# Redesigning a two-helix minibinder against ribosomal protein bL9

The surface at stake is a mixed one: a long helix on the target offers a shallow, partly greasy face, and beside it lie a short hydrophobic patch and a stretch of strand rich in arginine. The target is the large ribosomal subunit protein bL9 from Thiobacillus denitrificans, a component of the bacterial ribosome. The binder is a 64-residue minibinder that lays two helices across this surface. Every structure and every outcome described here was computed by a prediction model; nothing was measured at the bench.

Target sequence: MQVILMDKVVNLGNLGDVVKVKDGYARNFLIPTGRARRATQANMEAFAAQKAELERIAADKLADAQRRSEKLEGASVTISQKAGVDGRLFGSITNADIAEALQAQGHDVAKADVRLPDGPLKALGEYPVVLSLHSDVSANITVVVVGEQ

Starting binder sequence: GSERERKKRILREIINTLVRADIYLMVLYDSSSSEREKKRIKRISWPVYDASEAANEELERLSQ

Predicted structure:
Amino acid sequence: MQVILMDKVVNLGNLGDVVKVKDGYARNFLIPTGRARRATQANMEAFAAQKAELERIAADKLADAQRRSEKLEGASVTISQKAGVDGRLFGSITNADIAEALQAQGHDVAKADVRLPDGPLKALGEYPVVLSLHSDVSANITVVVVGEQ
Amino acid sequence: GSERERKKRILREIINTLVRADIYLMVLYDSSSSEREKKRIKRISWPVYDASEAANEELERLSQ
């Protein structure tokens, strides 16, 4: 299925791009979330008529992510978890756990924003973590995992 | 001039209106803080999508 992007989609394209995708991806993600519409002649003409509004919306989203990044950059969160004498956690710290800890401090962060490229954290320590707030905006935080008695 | 051309112009305006509605539904979806709210927005978005597909099909039929 060919679709026109109504917003930037990471690893797929920019606002206004026409891209070919699998039908399931379009029907289950891109279309329901408003990321894309089917690339019919009429839809592409309708997109062109709305381009200025889409650009304004995209600029507002970028500006919001930049404001959130300014508040989050350099933030630190401490998470207590049970660990063995060797410092290994009995469980793990997931991106959901990190997002919840940041939310408890009053930050506007979803679990999907938290990047853990090596998977959940499995030991005590201090971990630099990147938040992806927008395709073009990141924030760097520190997650401190401490032992619970 | 022709009645068929007038109908096509009206359908293009309908499609433009539906695309504009879809843009604001995207904004509302992205502003929603919970999956429950997102599901409520999708209940509005699906009829708009279906109407847009039907309007595109009718415009294509008139263009043949």

On the target, the long helix contributes Ala42, Asn43, Ala46, Gln50, Glu53, Leu54, Ile57 and Lys61. The hydrophobic patch is Ile31 and Pro32, with Thr33 alongside. Arg37 and Arg38 sit on the strand, and Met6, Asp7, Gly34, Arg35 and Thr40 lie in loops. Positive charge is plentiful, though Asp7 and Glu53 interrupt it.

In the starting model, the binder's helix 1 ran along the long target helix, with Ile15, Val19, Ile23 and Val27 making nonpolar contacts and Asp22 and Asp30 meeting basic residues. Helix 2 placed Trp46 and Tyr49 on the hydrophobic patch, and Glu53 and Asn56 near Arg38 and Thr40. This design was the first reference. Each variant below was compared with the reference of the moment, and replaced it only if it was predicted to be better.

## 1. Isoleucine 15 and isoleucine 23 to methionine

The first variant changed two helix 1 residues, isoleucine 15 to methionine and isoleucine 23 to methionine. It came out behind in the prediction, and the reference stayed as it was.

Ile15 had rested on the target's Ala42, and Met15 still did. Ile23 had touched Met6, Gln50 and Leu54; Met23 kept the last two, let go of Met6, and reached Glu53 and Ile57. Elsewhere, the binder's Asn16 lost its contact with Ala46, and Asn56 lost a hydrogen bond to Asn43. Both new side chains remained hydrophobic and engaged, so the contacts do not show which edit cost more.

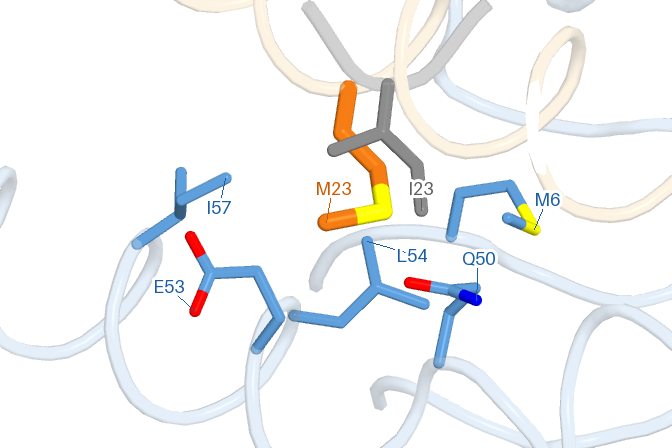
Close-up of isoleucine 23 to methionine, with the old side chain in gray, the new one in orange and the target's Met6, Gln50, Glu53, Leu54 and Ile57 in blue. Here and below, any dashes link polar atoms that lie close in one sampled model; the text goes by what most predictions agree on, which may be fewer bonds.

## 2. Methionine 26 to glutamine

Here a single helix 1 edit was made, methionine 26 to glutamine. The variant underperformed the reference in silico by a wide margin and was dropped.

In the reference, Met26 lay against Gly34 and Arg35 in a target loop. With Gln26, the model no longer settled on a trustworthy placement, so no replacement contacts can be read. The two side chains are similar in length but not in polarity; a likely reason for the loss is that the amide is a poorer fit than the thioether for a mostly nonpolar contact.

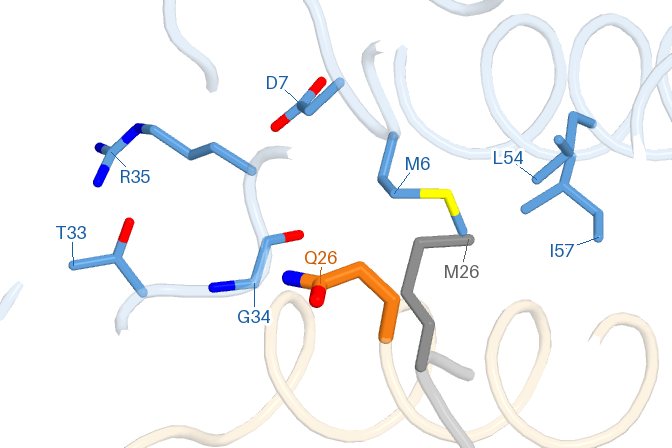
Close-up of methionine 26 to glutamine, with the target's Met6, Asp7, Thr33, Gly34, Arg35, Leu54 and Ile57.

## 3. Aspartate 30 to glutamate and asparagine 56 to phenylalanine

This variant paired aspartate 30 to glutamate, in helix 1, with asparagine 56 to phenylalanine, in helix 2. It fell far behind in the prediction, leaving the reference unchanged.

Asp30 had formed salt bridges with Arg35 and Lys61, despite sitting close to the like-charged Asp7. Asn56 had hydrogen-bonded to Thr40 and Asn43. The new model was too uncertain to show where either replacement went. Glutamate keeps the charge on a longer side chain, whereas phenylalanine cannot make side-chain hydrogen bonds; that second change may have hurt, but the pairing prevents a firm assignment.

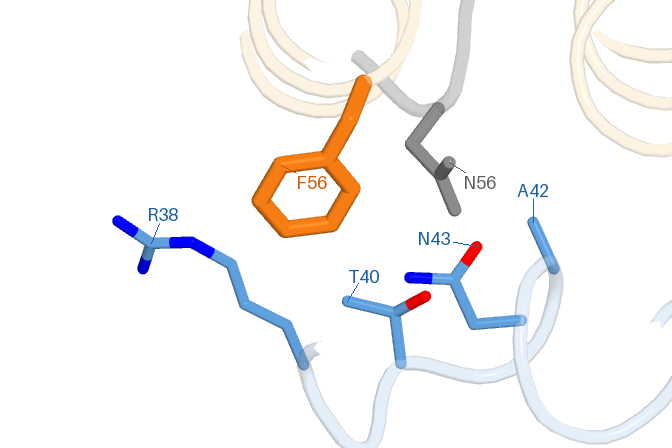
Close-up of asparagine 56 to phenylalanine, with the target's Arg38, Thr40, Ala42 and Asn43.

## 4. Glutamate 53 to tyrosine and glutamate 60 to glutamine

Two helix 2 acids were replaced, glutamate 53 by tyrosine and glutamate 60 by glutamine. In silico the variant underperformed heavily, and neither edit was kept.

The binder's Glu53 had lain along the target's Arg38 and formed a salt bridge with it. Glu60 had only grazed Thr40. No reliable interface emerged after the edits. Tyrosine carries no negative charge to answer Arg38, which probably contributed, although the loss of charge at position 60 was tested at the same time.

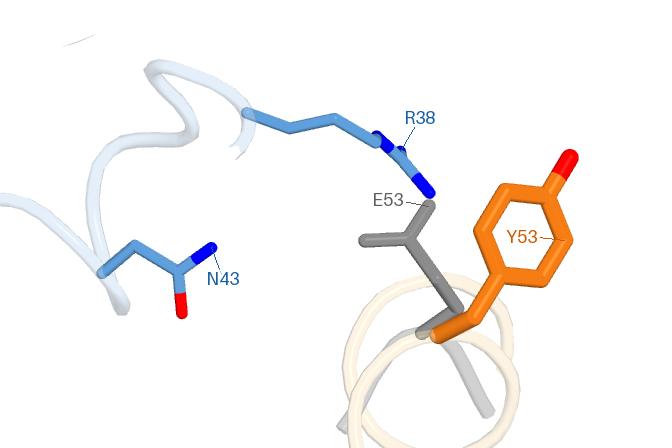
Close-up of glutamate 53 to tyrosine, with the target's Arg38 and Asn43.

## 5. Tyrosine 29 to glutamine and serine 52 to phenylalanine

The next variant combined tyrosine 29 to glutamine, in helix 1, with serine 52 to phenylalanine, in helix 2. It was predicted to be much worse than the reference, which therefore stood.

Tyr29 had used its broad side chain against the target's Thr33, while Ser52 had made only marginal contact with Asn43. The model gave no dependable position for either new residue. One edit removed an aromatic ring and the other introduced one at a lightly used position. Either could have been responsible, and the contacts cannot separate them.

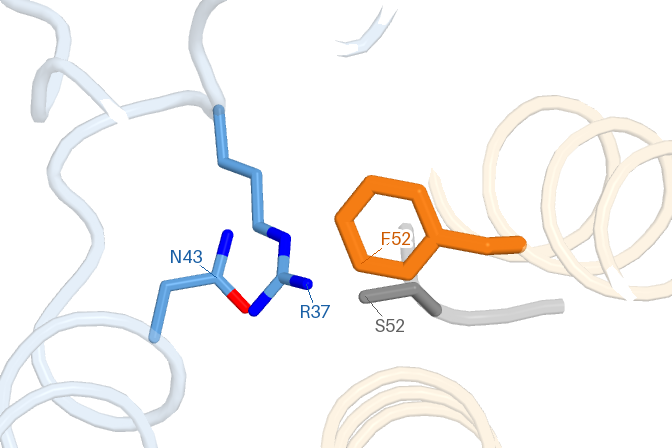
Close-up of serine 52 to phenylalanine, with the target's Arg37 and Asn43.

## 6. Valine 19 to arginine and tyrosine 29 to phenylalanine

Both edits fell in helix 1: valine 19 to arginine and tyrosine 29 to phenylalanine. The variant trailed the reference by a large margin in the prediction and was set aside.

Val19 had been a compact hydrophobic contact for Ala46 on the long target helix. Tyr29 had covered Thr33. Once again the predicted complex lost its definition. Phenylalanine preserves the ring and removes only the hydroxyl, whereas arginine brings length and positive charge to a small nonpolar contact. The arginine looks like the more disruptive edit, but that is an inference from chemistry, not something the pair isolates.

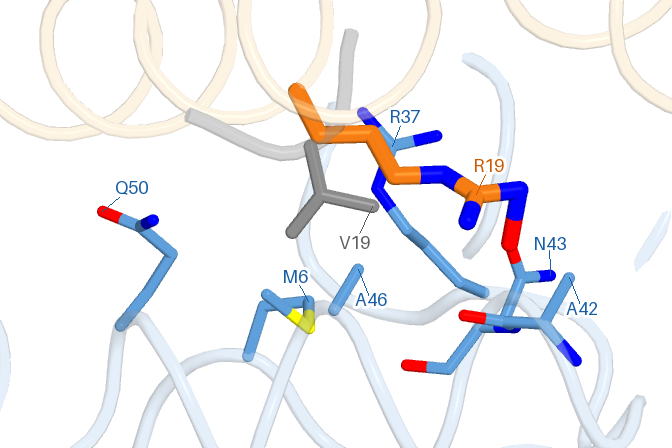
Close-up of valine 19 to arginine, with the target's Met6, Arg37, Ala42, Asn43, Ala46 and Gln50.

## 7. Isoleucine 23 to methionine and serine 52 to glycine

Isoleucine 23 to methionine was tried again, now with serine 52 to glycine. The variant ran level with the reference in silico, so the reference was retained.

Met23 gave up Met6, held Gln50 and Leu54, and added Glu53 and Ile57, the same exchange seen in the first variant. Gly52 had no steady contact with the target, but Ser52 had offered little to lose. The binder's Met26 moved from Arg35 towards Asp7 while keeping Gly34, and Trp46 gained Ile31. One hydrophobic side chain replacing another at position 23 plausibly explains the even result, though glycine could have masked a small effect.

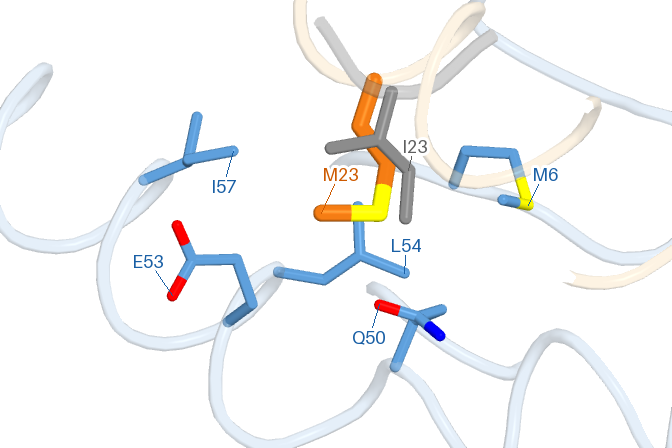
Close-up of isoleucine 23 to methionine, with the target's Met6, Gln50, Glu53, Leu54 and Ile57.

## 8. Aspartate 30 to proline and serine 52 to arginine

This variant carried aspartate 30 to proline, in helix 1, and serine 52 to arginine, in helix 2. It finished far behind in the prediction, and both edits were discarded.

Asp30 had bridged to Arg35 and Lys61. Proline has no charge with which to replace those salt bridges, a probable liability beside two basic residues. Ser52, near Asn43, had contributed little, and arginine added further positive charge to the binder. With no well-defined pose to inspect, the share of the loss due to each edit remains unknown.

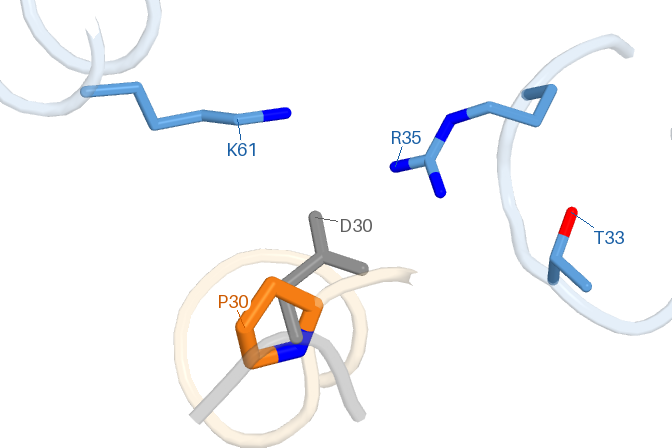
Close-up of aspartate 30 to proline, with the variant laid onto the earlier design's pose and the target's Thr33, Arg35 and Lys61 shown.

## 9. Serine 45 to isoleucine and tryptophan 46 to methionine

Two neighbours in helix 2 were changed together, serine 45 to isoleucine and tryptophan 46 to methionine. The variant came out ahead in the prediction, and both edits were carried forward into a new reference.

Ser45 had made no steady contact with the target; Ile45 rested on Pro32. Trp46 had also covered Pro32, and Met46 kept that contact while adding Ile31. Around them, the binder's Lys42 reached Pro32, Tyr49 reached Arg37, and Met26 touched Met6. More hydrophobic coverage of the Ile31 and Pro32 patch is a reasonable explanation, but the gain belongs to the pair.

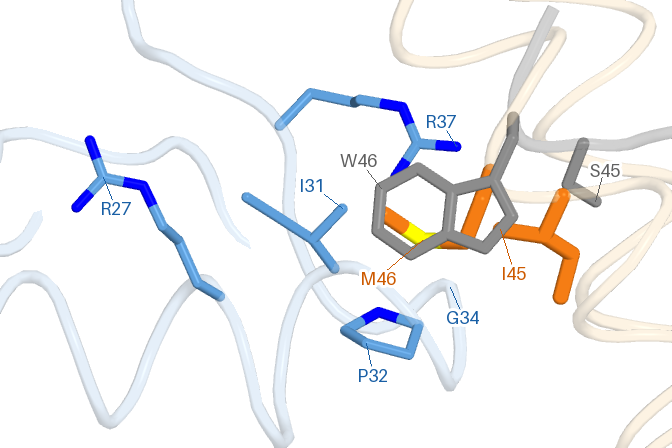
Close-up of serine 45 to isoleucine and tryptophan 46 to methionine, with the target's Arg27, Ile31, Pro32, Gly34 and Arg37.

## 10. Asparagine 56 to aspartate

A single helix 2 edit followed, asparagine 56 to aspartate. It outperformed the reference in silico and became part of the next one, alongside Ile45 and Met46.

Asp56 kept both the hydrogen bond and the close contact with Thr40, but gave up the hydrogen bond to Asn43. Elsewhere, Tyr49 gained a hydrogen bond to the backbone of Arg38, Val19 met Arg37, and Tyr24 lay against the target's Glu53. Asp22 kept its salt bridge with Arg37 but lost some packing there. The added negative charge probably suits this arginine-rich neighbourhood, even though the model showed no direct salt bridge from Asp56.

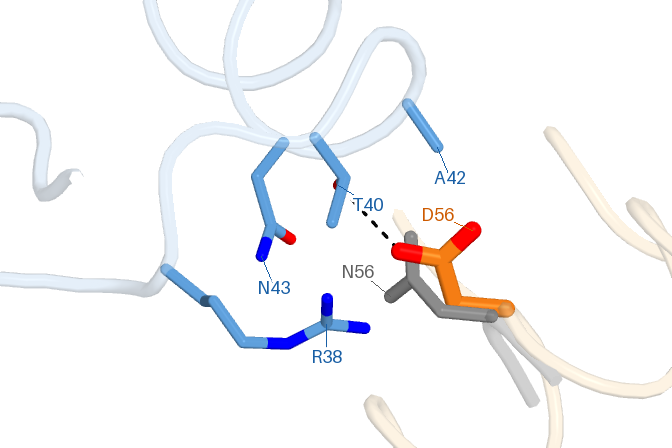
Close-up of asparagine 56 to aspartate, with the target's Arg38, Thr40, Ala42 and Asn43.

## 11. Aspartate 22 to glutamate and glutamate 53 to valine

The variant joined aspartate 22 to glutamate, in helix 1, with glutamate 53 to valine, in helix 2. Its predicted standing dropped far below the reference, which was left alone.

Asp22 had formed a salt bridge with Arg37, and the binder's Glu53 had done the same with Arg38. Glutamate at position 22 retained the charge at a greater length; valine at position 53 abolished it. The interface could not be placed with confidence afterwards. Losing the partner for Arg38 is a plausible cause, but the simultaneous change at position 22 keeps that open.

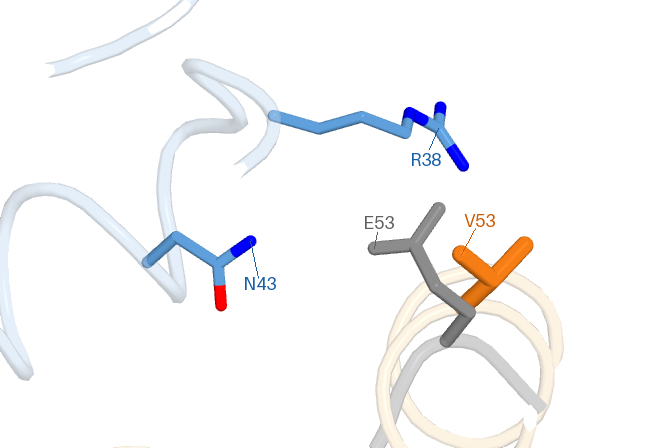
Close-up of glutamate 53 to valine, with the target's Arg38 and Asn43.

## 12. Asparagine 16 and valine 19 to phenylalanine

Helix 1 received two aromatic residues, asparagine 16 to phenylalanine and valine 19 to phenylalanine. The result was a tie in the prediction, and the reference was not replaced.

Phe16 stayed on Ala46, as Asn16 had. Phe19 spread well beyond Val19's contacts with Arg37 and Ala46, reaching Met6, Asn43, Phe47 and Gln50. In exchange, Ile23 lost Met6, Met26 lost Arg35, and Tyr49 lost its hydrogen bond to the backbone of Arg38. The wider reach of the larger ring may have been offset by these losses elsewhere.

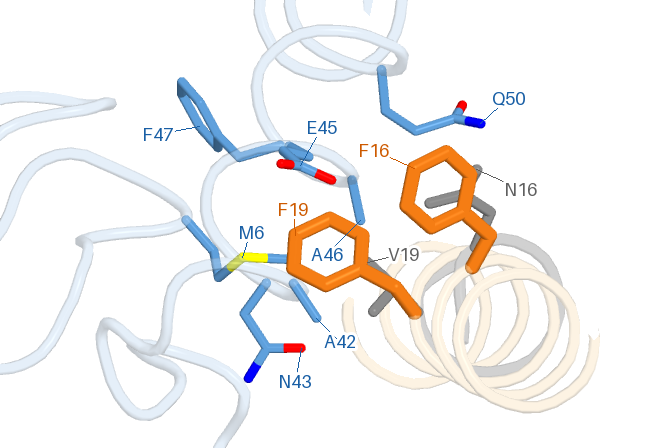
Close-up of asparagine 16 and valine 19 to phenylalanine, with the target's Met6, Ala42, Asn43, Glu45, Ala46, Phe47 and Gln50.

## 13. Methionine 26 to lysine and methionine 46 to tryptophan

Methionine 26 to lysine, in helix 1, was combined with methionine 46 to tryptophan, which restored the starting residue in helix 2. Measured against the reference, the variant underperformed in silico by a wide margin.

Lys26 kept Gly34 and Arg35 and formed a salt bridge with Asp7, but it also brought positive charge close to Arg35 and Lys61. Trp46 held Pro32 and lost Ile31. Asp30 lost its salt bridge with Lys61, and Tyr49 lost both Arg37 and its hydrogen bond to the backbone of Arg38. New salt bridges from Arg20 and Asp56 did not compensate. Charge repulsion around Lys26 is one likely factor, not separable from the tryptophan.

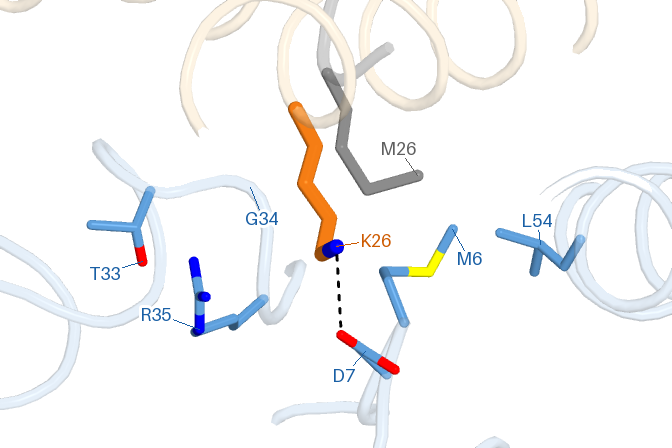
Close-up of methionine 26 to lysine, with the target's Met6, Asp7, Thr33, Gly34, Arg35 and Leu54.

## 14. Aspartate 22 to leucine

One helix 1 residue was edited, aspartate 22 to leucine. The variant landed far behind in the prediction, and aspartate was kept.

Asp22 had held a salt bridge with Arg37. Leu22 still lay against that arginine but could not pair with its charge. Asp56 picked up a salt bridge with Arg38, while Tyr49 lost its hydrogen bond to the backbone of the same residue. Because this edit stood alone, the predicted penalty belongs to it, and the missing negative charge opposite Arg37 is the simplest explanation.

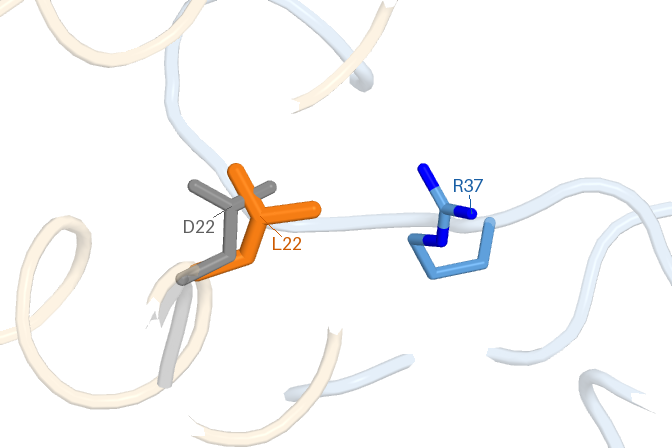
Close-up of aspartate 22 to leucine, with the target's Arg37.

## 15. Isoleucine 15 to leucine and methionine 46 to tryptophan

This time isoleucine 15 to leucine, in helix 1, accompanied methionine 46 to tryptophan, in helix 2. The pair was predicted to do much worse than the reference, so neither edit went forward.

Leu15 remained on Ala42. Trp46 covered Ile31 and Pro32 and even added Arg27. The recorded losses lay elsewhere: Ile23 left Met6, Tyr24 no longer packed against the target's Glu53, and Tyr49 came away from Arg37. These changes seem modest beside the size of the drop, and the contacts do not fully explain it.

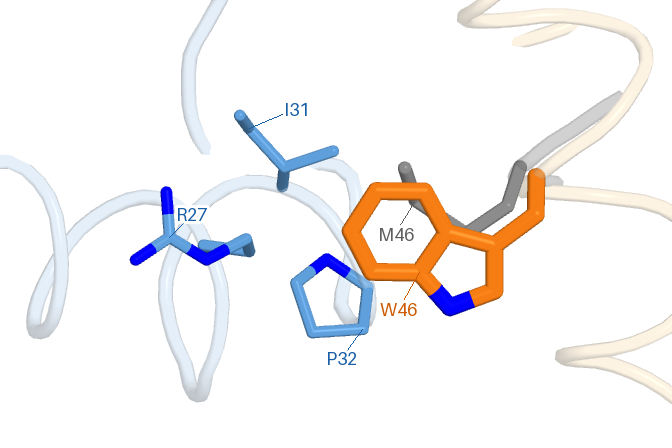
Close-up of methionine 46 to tryptophan, with the target's Arg27, Ile31 and Pro32.

## 16. Methionine 26 to glutamine

The edit methionine 26 to glutamine was repeated, this time in the improved background. It again underperformed by a large margin in silico, and Met26 stayed.

This model was clear enough to read. Gln26 formed a hydrogen bond to Asp7 and kept Gly34, but lost Arg35. On the other helix, Tyr49 lost its contact with Arg37 and its hydrogen bond to the backbone of Arg38. The new polar interaction evidently did not repay the loss in the prediction, consistent with a preference for a nonpolar side chain here.

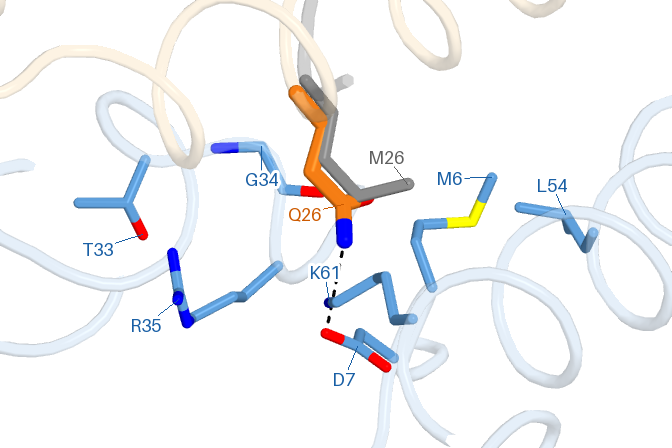
Close-up of methionine 26 to glutamine, with the target's Met6, Asp7, Thr33, Gly34, Arg35, Leu54 and Lys61.

## 17. Tyrosine 49 to phenylalanine

A lone helix 2 edit, tyrosine 49 to phenylalanine, removed one hydroxyl group. The variant came out far behind in the prediction, and the reference kept its tyrosine.

Tyr49 had touched Ile31 and Arg37 and hydrogen-bonded to the backbone of Arg38. Phe49 retained only Ile31, and Met26 lost Arg35 as well. Phenylalanine has no hydroxyl with which to make the hydrogen bond, which probably accounts for much of the predicted penalty.

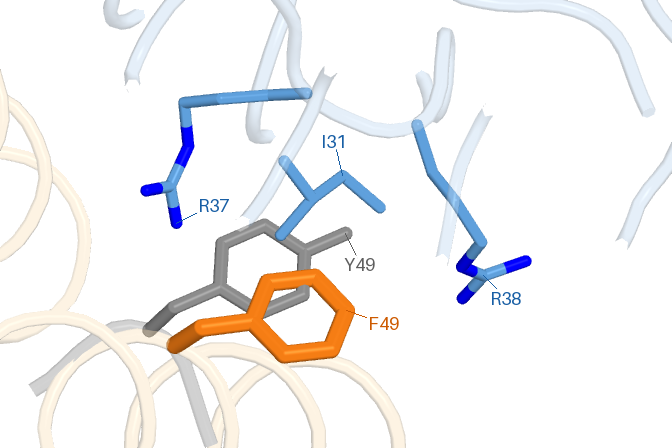
Close-up of tyrosine 49 to phenylalanine, with the target's Ile31, Arg37 and Arg38.

## The best design

The best design overall was the reference established by asparagine 56 to aspartate. It differs from the start by serine 45 to isoleucine, tryptophan 46 to methionine and asparagine 56 to aspartate, and it was predicted to be far better than the starting design, with a confidently placed interface.

Final binder sequence: GSERERKKRILREIINTLVRADIYLMVLYDSSSSEREKKRIKRIIMPVYDASEAADEELERLSQ

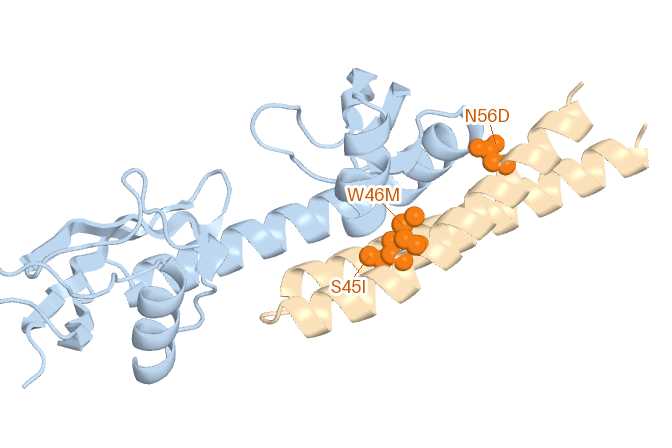
The whole final complex, with the target in pale blue, the binder in pale orange and the side chains that differ from the start as orange spheres.

## What this target wants from a binder

The predictions favor acids opposite the target's arginines. Asp22 facing Arg37 has the firmest support, since leucine alone was heavily penalized. The binder's Glu53, facing Arg38, lost badly as tyrosine and as valine, though always with a second edit. Asp30, between Arg35 and Lys61, also fared poorly as glutamate and as proline, again only in pairs. At position 56, aspartate beat asparagine on its own; phenylalanine failed there in company.

They also favor hydrophobic side chains over the Ile31 and Pro32 patch. Ile45 and Met46 improved the design together, and returning position 46 to tryptophan coincided with large losses in two pairs, so that preference is suggestive, not isolated. Tyr49 should keep both its ring and its hydroxyl.

On helix 1, Met26 should stay nonpolar: glutamine failed alone in two backgrounds, and lysine failed in a pair. Position 23 appears to accept isoleucine or methionine, and position 19 valine or perhaps phenylalanine, while arginine there appeared only in a failed pair. Ile15 and Tyr29 are best left alone until their edits are tested singly. Position 52 tolerated glycine in one pair, while phenylalanine and arginine appeared only in losing ones.

What to avoid, then, is removing negative charge next to the arginines, putting polar or positive groups at position 26, and assuming that a new contact will repay an old one that was lost.